# Single swaps in an antibody Fv against PqqD

The target is the pyrroloquinoline quinone biosynthesis peptide chaperone PqqD from Actinomycetes.

Target sequence: MDPTPTGTKQTTAGTRPGVEVSGSDRPRLARHVRLAFSRTRQRPVLLHPETVVVLNGSGADILRLCDGRHTVAEIVAELGAHYDSVPGDEVRRFLARLVARRWVELADG

Starting Fv, numbered sequentially along each chain: VH: QVQLVQSGAEVKKPGSSVKVSCKASGGTFKNVFISWVRQAPGQGLEYLGWIYPTLDVFKYNEKFKGRVTITADKSTSTAYMELSSLRSEDTAVYYCARTYYSKRVGYIEDYWGQGTMVTVSS VL: DVVMTQSPLSLPVTLGQPASISCRSSQSLLYSDGKDYLYWFQQRPGQSPRRLIYKNSPDASGVPDRFSGSGSGTDFTLKISRVEAEDVGVYYCMQDLQTTSTFGQGTKLEIK

This is the structural model for those sequences.
């Protein structure tokens, strides 16, 4: 399963190291970002006050667990109850992209 | 002088539906959220959900998923909350509130409707 | 869900005396940005609720200087240094850390 956000995205080539997300990190949506649903698109979305990123079902399920309390390892384990094959690397890469955009924040604790 | 004016009180039978309207006068729904909150007699406050009318994006409290529908008509600056399969426990005052984002304090309610009493009884 | 528990649920107070309302959350509301995502609401008799905003803001409409908030993490307190007649009503704490905000049960402040 590949929880990839959909919508307008830009790839920044070659100038920065990627953001790393570990299994012990505790992701949370940034304060100004909301997980919601678009009636016109019939899809879950992340709403930044001026922009929308369309999510697939697995991306939405990951982000519902991003409450600053679950570790990434716990999120992967919980997704395993719904999706028989949840590669932890794919979850971490998904979250890393959102951390890089400052739509997800990481807390250790 | 923005005002949120809600529709009048309603008396409903169990199992029916109610649709409460919330019209903004002296303002617009552009780039704001409309939230719905209810208060049963003698009880505390409870969020039902919200809509961002500009993009028709919404979120419902999971407690009411399947029974609540929140919509907006941008051309009339009117939001609607519909609650179906009514029970006696749904007797409450229903409020709408206009919510905007402030970098300093986050999402805050700048205007509230006057409330709509919905009574569910036989 | 984050459970918000208030005490006392009823608070009779003599005019001019201080009042204190406690709120406990089932989870820490302190996040990595150093902020607690805990807010207070006031509902006067017959009126809609309103958010009491305490952060260094003159735009906290209708919130006199006698109101102050304290606490962090899971334990929070709203204090009124000198209760006035206009302060009667119900006070709610609310968490806004998760996508579904939740309220405490409310504390009814009355003049005795």
């Amino acid at each position: 399963m590949d929880p990839t956000p959909t919508g307008t995205k830009q790839t920044t080539a070659g100038t920065r190291p990627g953001v790393e997300v570990s299994g012990s990190d505790r992701p949370r949506l940034a304060r100004h970002v909301r997980l919601a649903f678009s009636r016109t698109r019939q899809r879950p979305v992340l709403l930044h006050p001026e922009t929308v990123v369309v999510l697939n079902g697995s991306g939405a399920d990951i982000l519902r667990l991003c409450d600053g309390r679950h570790t990434v390892a716990e999120i992967v384990a919980e997704l395993g109850a719904h999706y028989d094959s949840v590669p932890g690397d794919e979850v971490r890469r998904f979250l890393a992209r959102l951390v890089a955009r400052r739509w997800v924040e990481l807390a250790d604790g | 002088q923005v005002q949120l004016v809600q529709s009048g009180a309603e008396v409903k039978k169990p199992g029916s539906s109610v649709k409460v309207s919330c019209k903004a006068s002296g303002g617009t729904f552009k780039n704001v959220f409309i939230s719905w909150v209810r208060q049963a007699p003698g009880q505390g406050l409870e969020y039902l959900g919200w809509i961002y009318p500009t993009l028709d994006v919404f979120k419902y409290n999971e407690k009411f998923k399947g029974r609540v529908t929140i919509t907006a008509d941008k051309s009339t600056s009117t939001a609607y909350m519909e609650l179906s399969s009514l029970r006696s426990e749904d007797t409450a005052v229903y409020y709408c509130a206009r919510t905007y984002y402030s970098k300093r304090v986050g999402y805050i309610e700048d205007y509230w409707g006057q409330g709509t009493m919905v009574t569910v009884s036989s | 869900d984050v459970v918000m528990t208030q005490s006392p649920l009823s608070l009779p107070v003599t005019l001019g005396q201080p009042a204190s309302i406690s709120c406990r959350s089932s989870q820490s509301l302190l996040y990595s940005d150093g902020k607690d995502y805990l807010y207070w609401f006031q509902q006067r008799p017959g009126q809609s609720p309103r958010r009491l905003i305490y952060k260094n803001s003159p735009d906290a409409s209708g919130v006199p200087d006698r109101f102050s908030g304290s606490g962090s993490g899971t334990d929070f307190t709203l204090k009124i240094s000198r209760v006035e007649a206009e302060d009667v009503g119900v006070y709610y704490c609310m968490q806004d850390l998760q996508t579904t905000s939740t309220f405490g049960q409310g504390t009814k402040l009355e003049i005795k």

All structures and binding effects here come from computation, not measurement.

## Heavy Y107→R

Our calculations indicate that heavy Y107→R strongly disfavors complex formation compared with the starting design. This CDR-H3 tyrosine lies against target H32 and R34 and hydrogen-bonds to the H32 backbone. The variant cannot be placed reliably, but arginine would remove the ring and bring positive charge near target R34, and either could hurt.

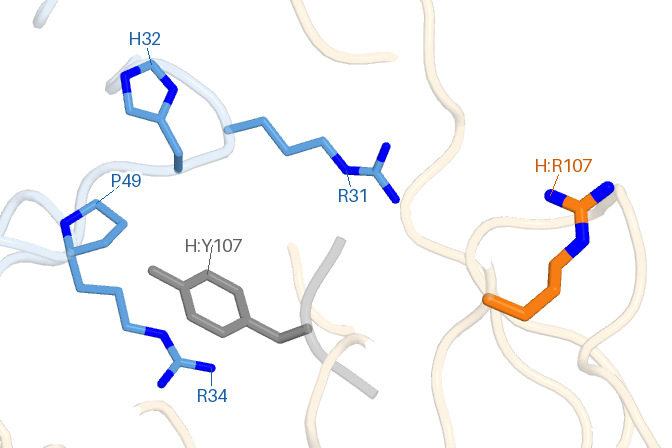
Heavy Y107→R overlaid on the earlier pose, with the old side chain gray, the new one orange, and target R31, H32, R34 and P49 blue. These views use one predicted model apiece and draw its polar contacts as dashes; the text follows the consensus of the predictions, so the two can differ.

## Heavy W50→Q

Introducing heavy W50→Q sharply lowers predicted affinity. In CDR-H2, the tryptophan spans target R34, A36 and L47, while the glutamine variant has no dependable binding geometry. A smaller, polar amide probably cannot cover the nonpolar alanine and leucine as an indole does.

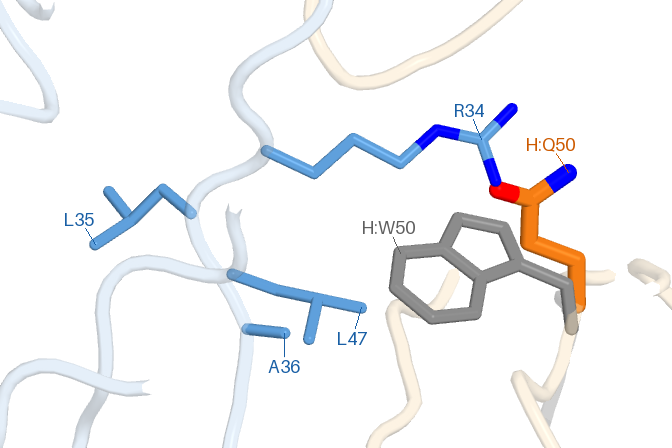
Heavy W50→Q overlaid on the earlier pose, beside target R34, L35, A36 and L47.

## Heavy F58→I

For the heavy F58→I variant, computed affinity falls far below that of the start. This CDR-H2 residue pairs backbone to backbone with target F37 and rests against target F37 and R39. The new complex is uncertain. Isoleucine could in principle keep the backbone bond, so I suspect the missing flat ring.

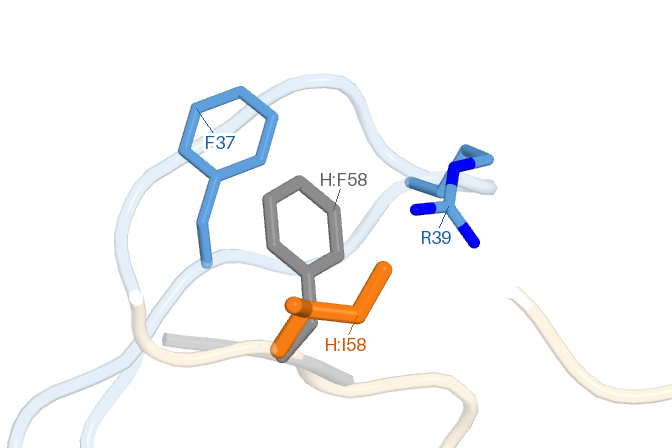
Heavy F58→I superimposed on the earlier pose, with target F37 and R39.

## Heavy Y107→H

As a variant of the starting design, heavy Y107→H is predicted to be a much weaker binder. No trustworthy arrangement emerges. Histidine keeps a ring, but may be too short to reproduce tyrosine's bond to the target H32 backbone while also lying against target R34.

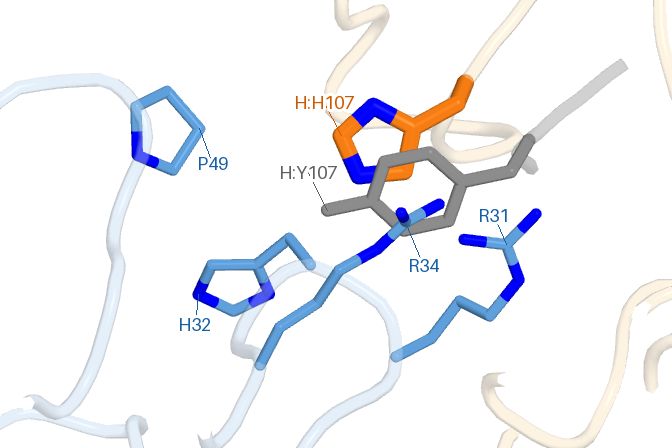
Heavy Y107→H with target R31, H32, R34 and P49.

## Heavy V105→P

In terms of modelled binding, heavy V105→P is a large step backward. The backbone of this CDR-H3 valine hydrogen-bonds to target R31. Proline restricts backbone angles and might disturb that geometry, although the variant's placement is too uncertain to tell.

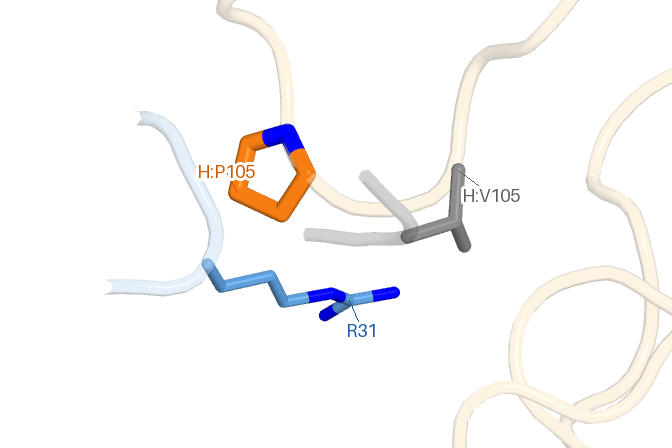
Heavy V105→P overlaid on the earlier pose, next to target R31.

## Heavy Y107→Q

The calculations show heavy Y107→Q strongly disfavoring the complex. Tyrosine's contacts with target H32 and R34 give way to a poorly defined binding mode. Since neutral glutamine fares badly along with arginine and histidine, charge alone is an unlikely explanation. The site seems to favor a large ring with a hydroxyl at its tip.

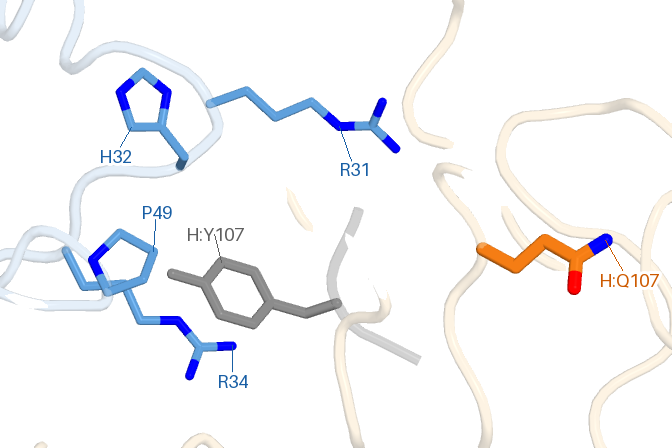
Heavy Y107→Q superimposed on the earlier pose, among target R31, H32, R34 and P49.

## Heavy V105→K

Putting heavy V105→K into the binder greatly reduces its expected affinity. Whether the backbone bond to target R31 survives is unclear, because the variant does not dock convincingly. Lysine may repel that arginine, but proline also does badly, so valine's support of the loop shape could matter in both cases.

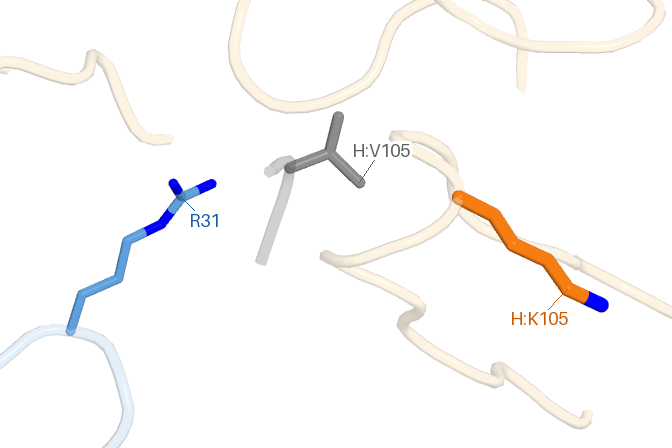
Heavy V105→K overlaid on the earlier pose, beside target R31.

## Heavy G106→P

With heavy G106→P, predicted affinity falls steeply relative to the start. This CDR-H3 glycine only grazes target R31, and the variant has no reliable placement, so contacts explain little. The loop may need a conformation that glycine allows and proline forbids.

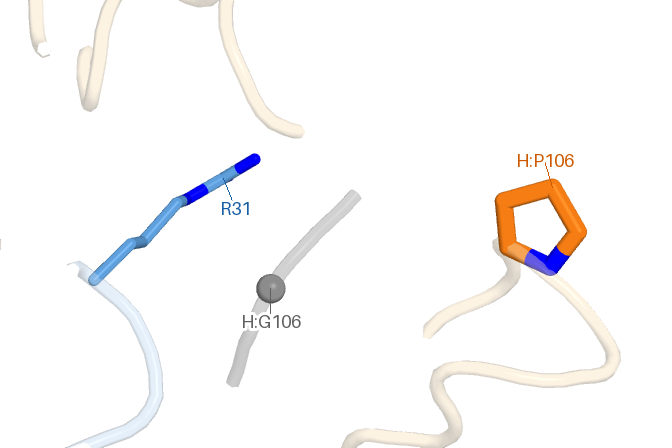
Heavy G106→P laid over the earlier pose, with target R31.

## Heavy Y52→F

The heavy Y52→F variant is modelled as a far weaker binder than the start. The CDR-H2 tyrosine leans on target L47 and hydrogen-bonds to the backbone of target P49. Removing just its hydroxyl leaves the binding mode unresolved, which suggests that this group helps position the starting design.

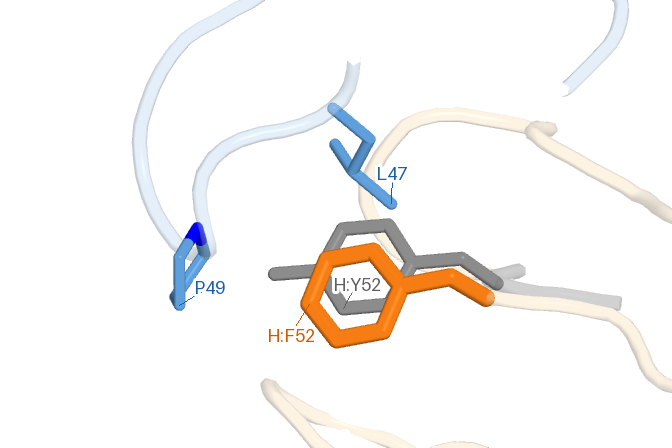
Heavy Y52→F overlaid on the earlier pose, near target L47 and P49.

## Light T99→G

For predicted binding, light T99→G is an improvement over the start. The CDR-L3 threonine only brushes target L29, and glycine makes no lasting contact. Next door, however, light Q98 gains a hydrogen bond to the backbone of target C66, perhaps because glycine gives the loop room to adjust. This becomes the best design so far, and the swap is carried forward.

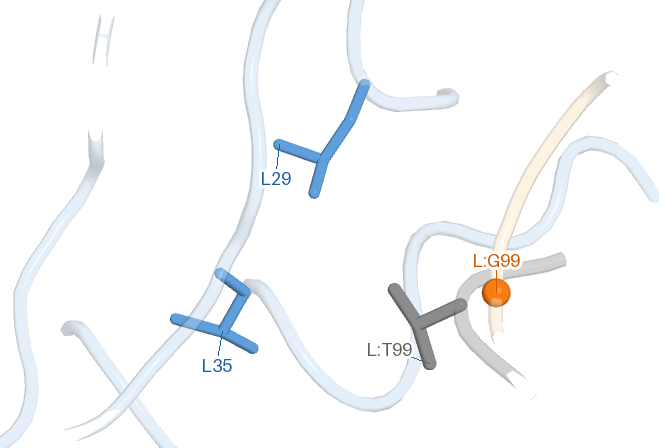
Light T99→G with target L29 and L35.

## Light Y31→K

Our calculations indicate that light Y31→K strongly disfavors binding relative to the best design so far. Here the CDR-L1 tyrosine nestles against target R28, A30, R31 and E105, hydrogen-bonding to E105 and the R31 backbone. Lysine merely skims this patch. It could in theory pair with the glutamate, but lost packing and the nearby arginines probably outweigh that attraction.

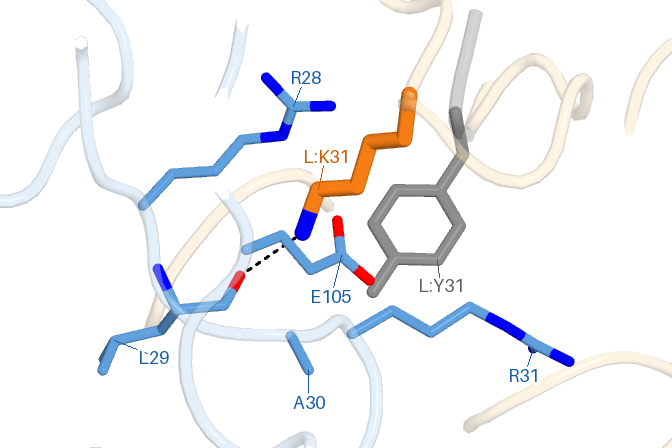
Light Y31→K among target R28, L29, A30, R31 and E105.

## Heavy E109→I

Introducing heavy E109→I raises predicted affinity by a large margin. Neither residue at this CDR-H3 position stays in contact with the target. Elsewhere, the light L30 backbone gains a hydrogen bond to target R28, while heavy Y60 loses its bond to target R39.

That trade does not explain so large a gain. Replacing a carboxylate with a branched hydrophobic group may stabilize the loop or its fit against the light chain. The best design so far now carries heavy E109→I + light T99→G.

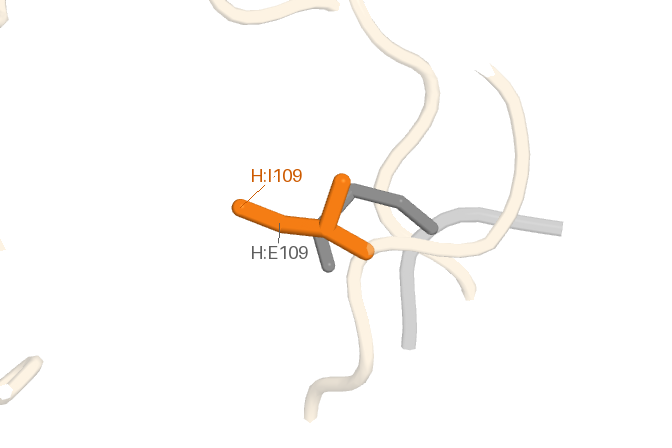
Heavy E109→I, with no target residue near enough to draw.

## Light S28→Y

For the light S28→Y variant, computed affinity stays about level with the best design so far. The CDR-L1 serine has only marginal contact with target R28, while tyrosine hydrogen-bonds to that arginine through its own backbone. The ring itself appears to add little, and the swap is not kept.

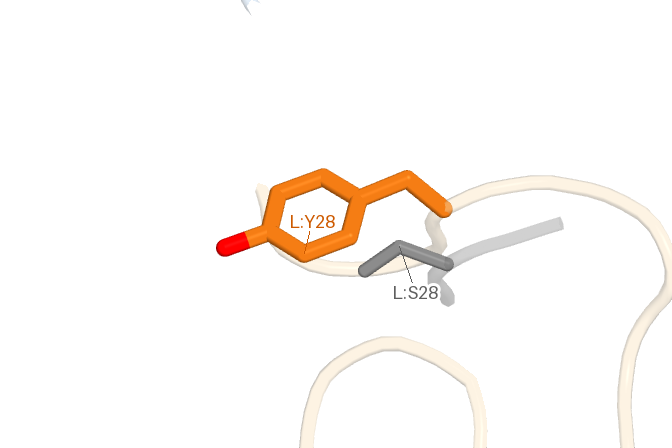
Light S28→Y, with no target residue within drawing range.

## Light D96→P

As a variant of the best design so far, light D96→P is expected to bind much more weakly. The CDR-L3 aspartate forms a salt bridge with target R34, which proline hardly reaches. Heavy Y60 regains its bond to target R39, apparently without compensating. The lost charge pair is the likely cause, though proline may also distort the loop.

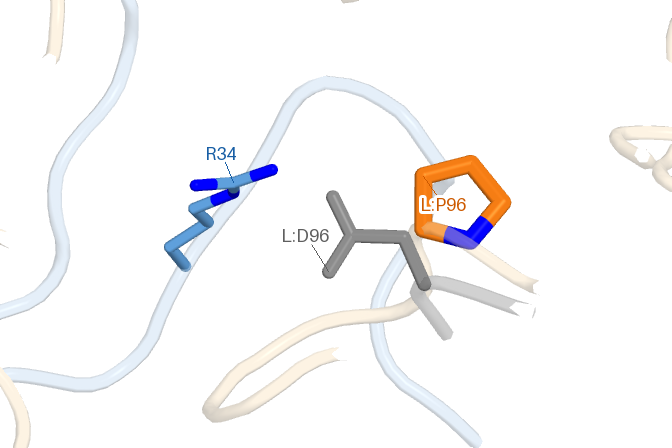
Light D96→P beside target R34.

## Light Y31→K, revisited

In terms of predicted binding, light Y31→K, now with heavy E109→I present, is a step backward from the best design so far. Tyrosine's packing against target R28, A30, R31 and E105 is lost. Lysine hydrogen-bonds to the target L29 backbone but puts its positive charge close to target R28.

Other hydrogen bonds appear, from heavy K59 to the target L35 backbone, heavy Y60 to target R39, and the heavy R104 backbone to target R31. These may be why the penalty is milder than before.

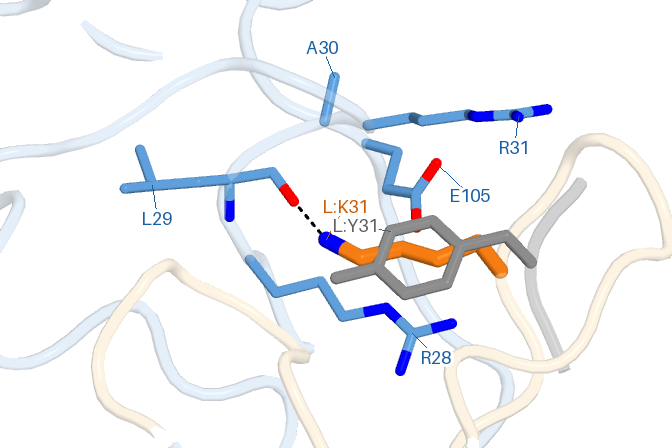
Light Y31→K with target R28, L29, A30, R31 and E105.

## Light G99→K

The calculations indicate that light G99→K strongly disfavors complex formation. Glycine in this design lightly touches target R34, whereas lysine lies against target D67. Hydrogen bonds form from heavy Y60 to target R39 and from light Y31 to the target R31 backbone, but light L30 loses its backbone bond to target R28. With glycine ahead of both threonine and lysine, small size or flexibility seems more useful here than reaching an acidic residue.

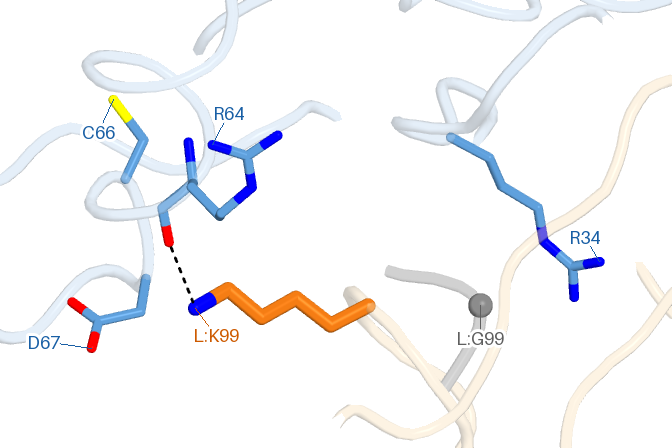
Light G99→K near target R34, R64, C66 and D67.

## The resulting design

The overall best is heavy E109→I + light T99→G, which has a confidently modelled interface and is predicted to bind far better than the start.

Final sequence: VH: QVQLVQSGAEVKKPGSSVKVSCKASGGTFKNVFISWVRQAPGQGLEYLGWIYPTLDVFKYNEKFKGRVTITADKSTSTAYMELSSLRSEDTAVYYCARTYYSKRVGYIIDYWGQGTMVTVSS VL: DVVMTQSPLSLPVTLGQPASISCRSSQSLLYSDGKDYLYWFQQRPGQSPRRLIYKNSPDASGVPDRFSGSGSGTDFTLKISRVEAEDVGVYYCMQDLQGTSTFGQGTKLEIK

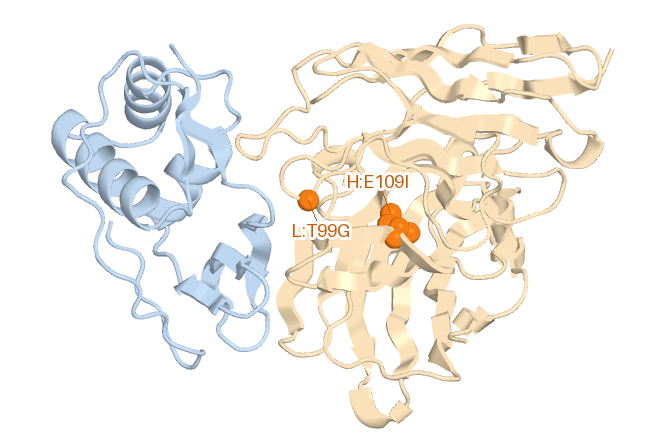
The whole final complex, with the target pale blue, the binder pale orange, and the changes heavy E109→I + light T99→G as orange spheres.

## What the predictions favor against PqqD

The predictions favor aromatic side chains across the interface: heavy W50 over target R34, A36 and L47, heavy Y52 on target L47, heavy F58 along target F37 and R39, heavy Y107 on target H32 and R34, and light Y31 between target R28 and R31. Heavy 52 prefers tyrosine to phenylalanine in the starting design, although its hydrogen bond is absent from the final model.

Target arginines are met by aspartates, with light D96 at target R34, light D33 at target R31 and heavy D56 at target R39. Of these, only light D96 is probed by a swap.

Loop positions with little direct contact matter too. The models prefer glycine at light 99 and heavy 106, valine at heavy 105, and isoleucine over glutamate at heavy 109. They argue against trimming the contact aromatics, placing positive charge beside the target's arginines, adding bulk at light 99, and putting proline at heavy 105, heavy 106 or light 96.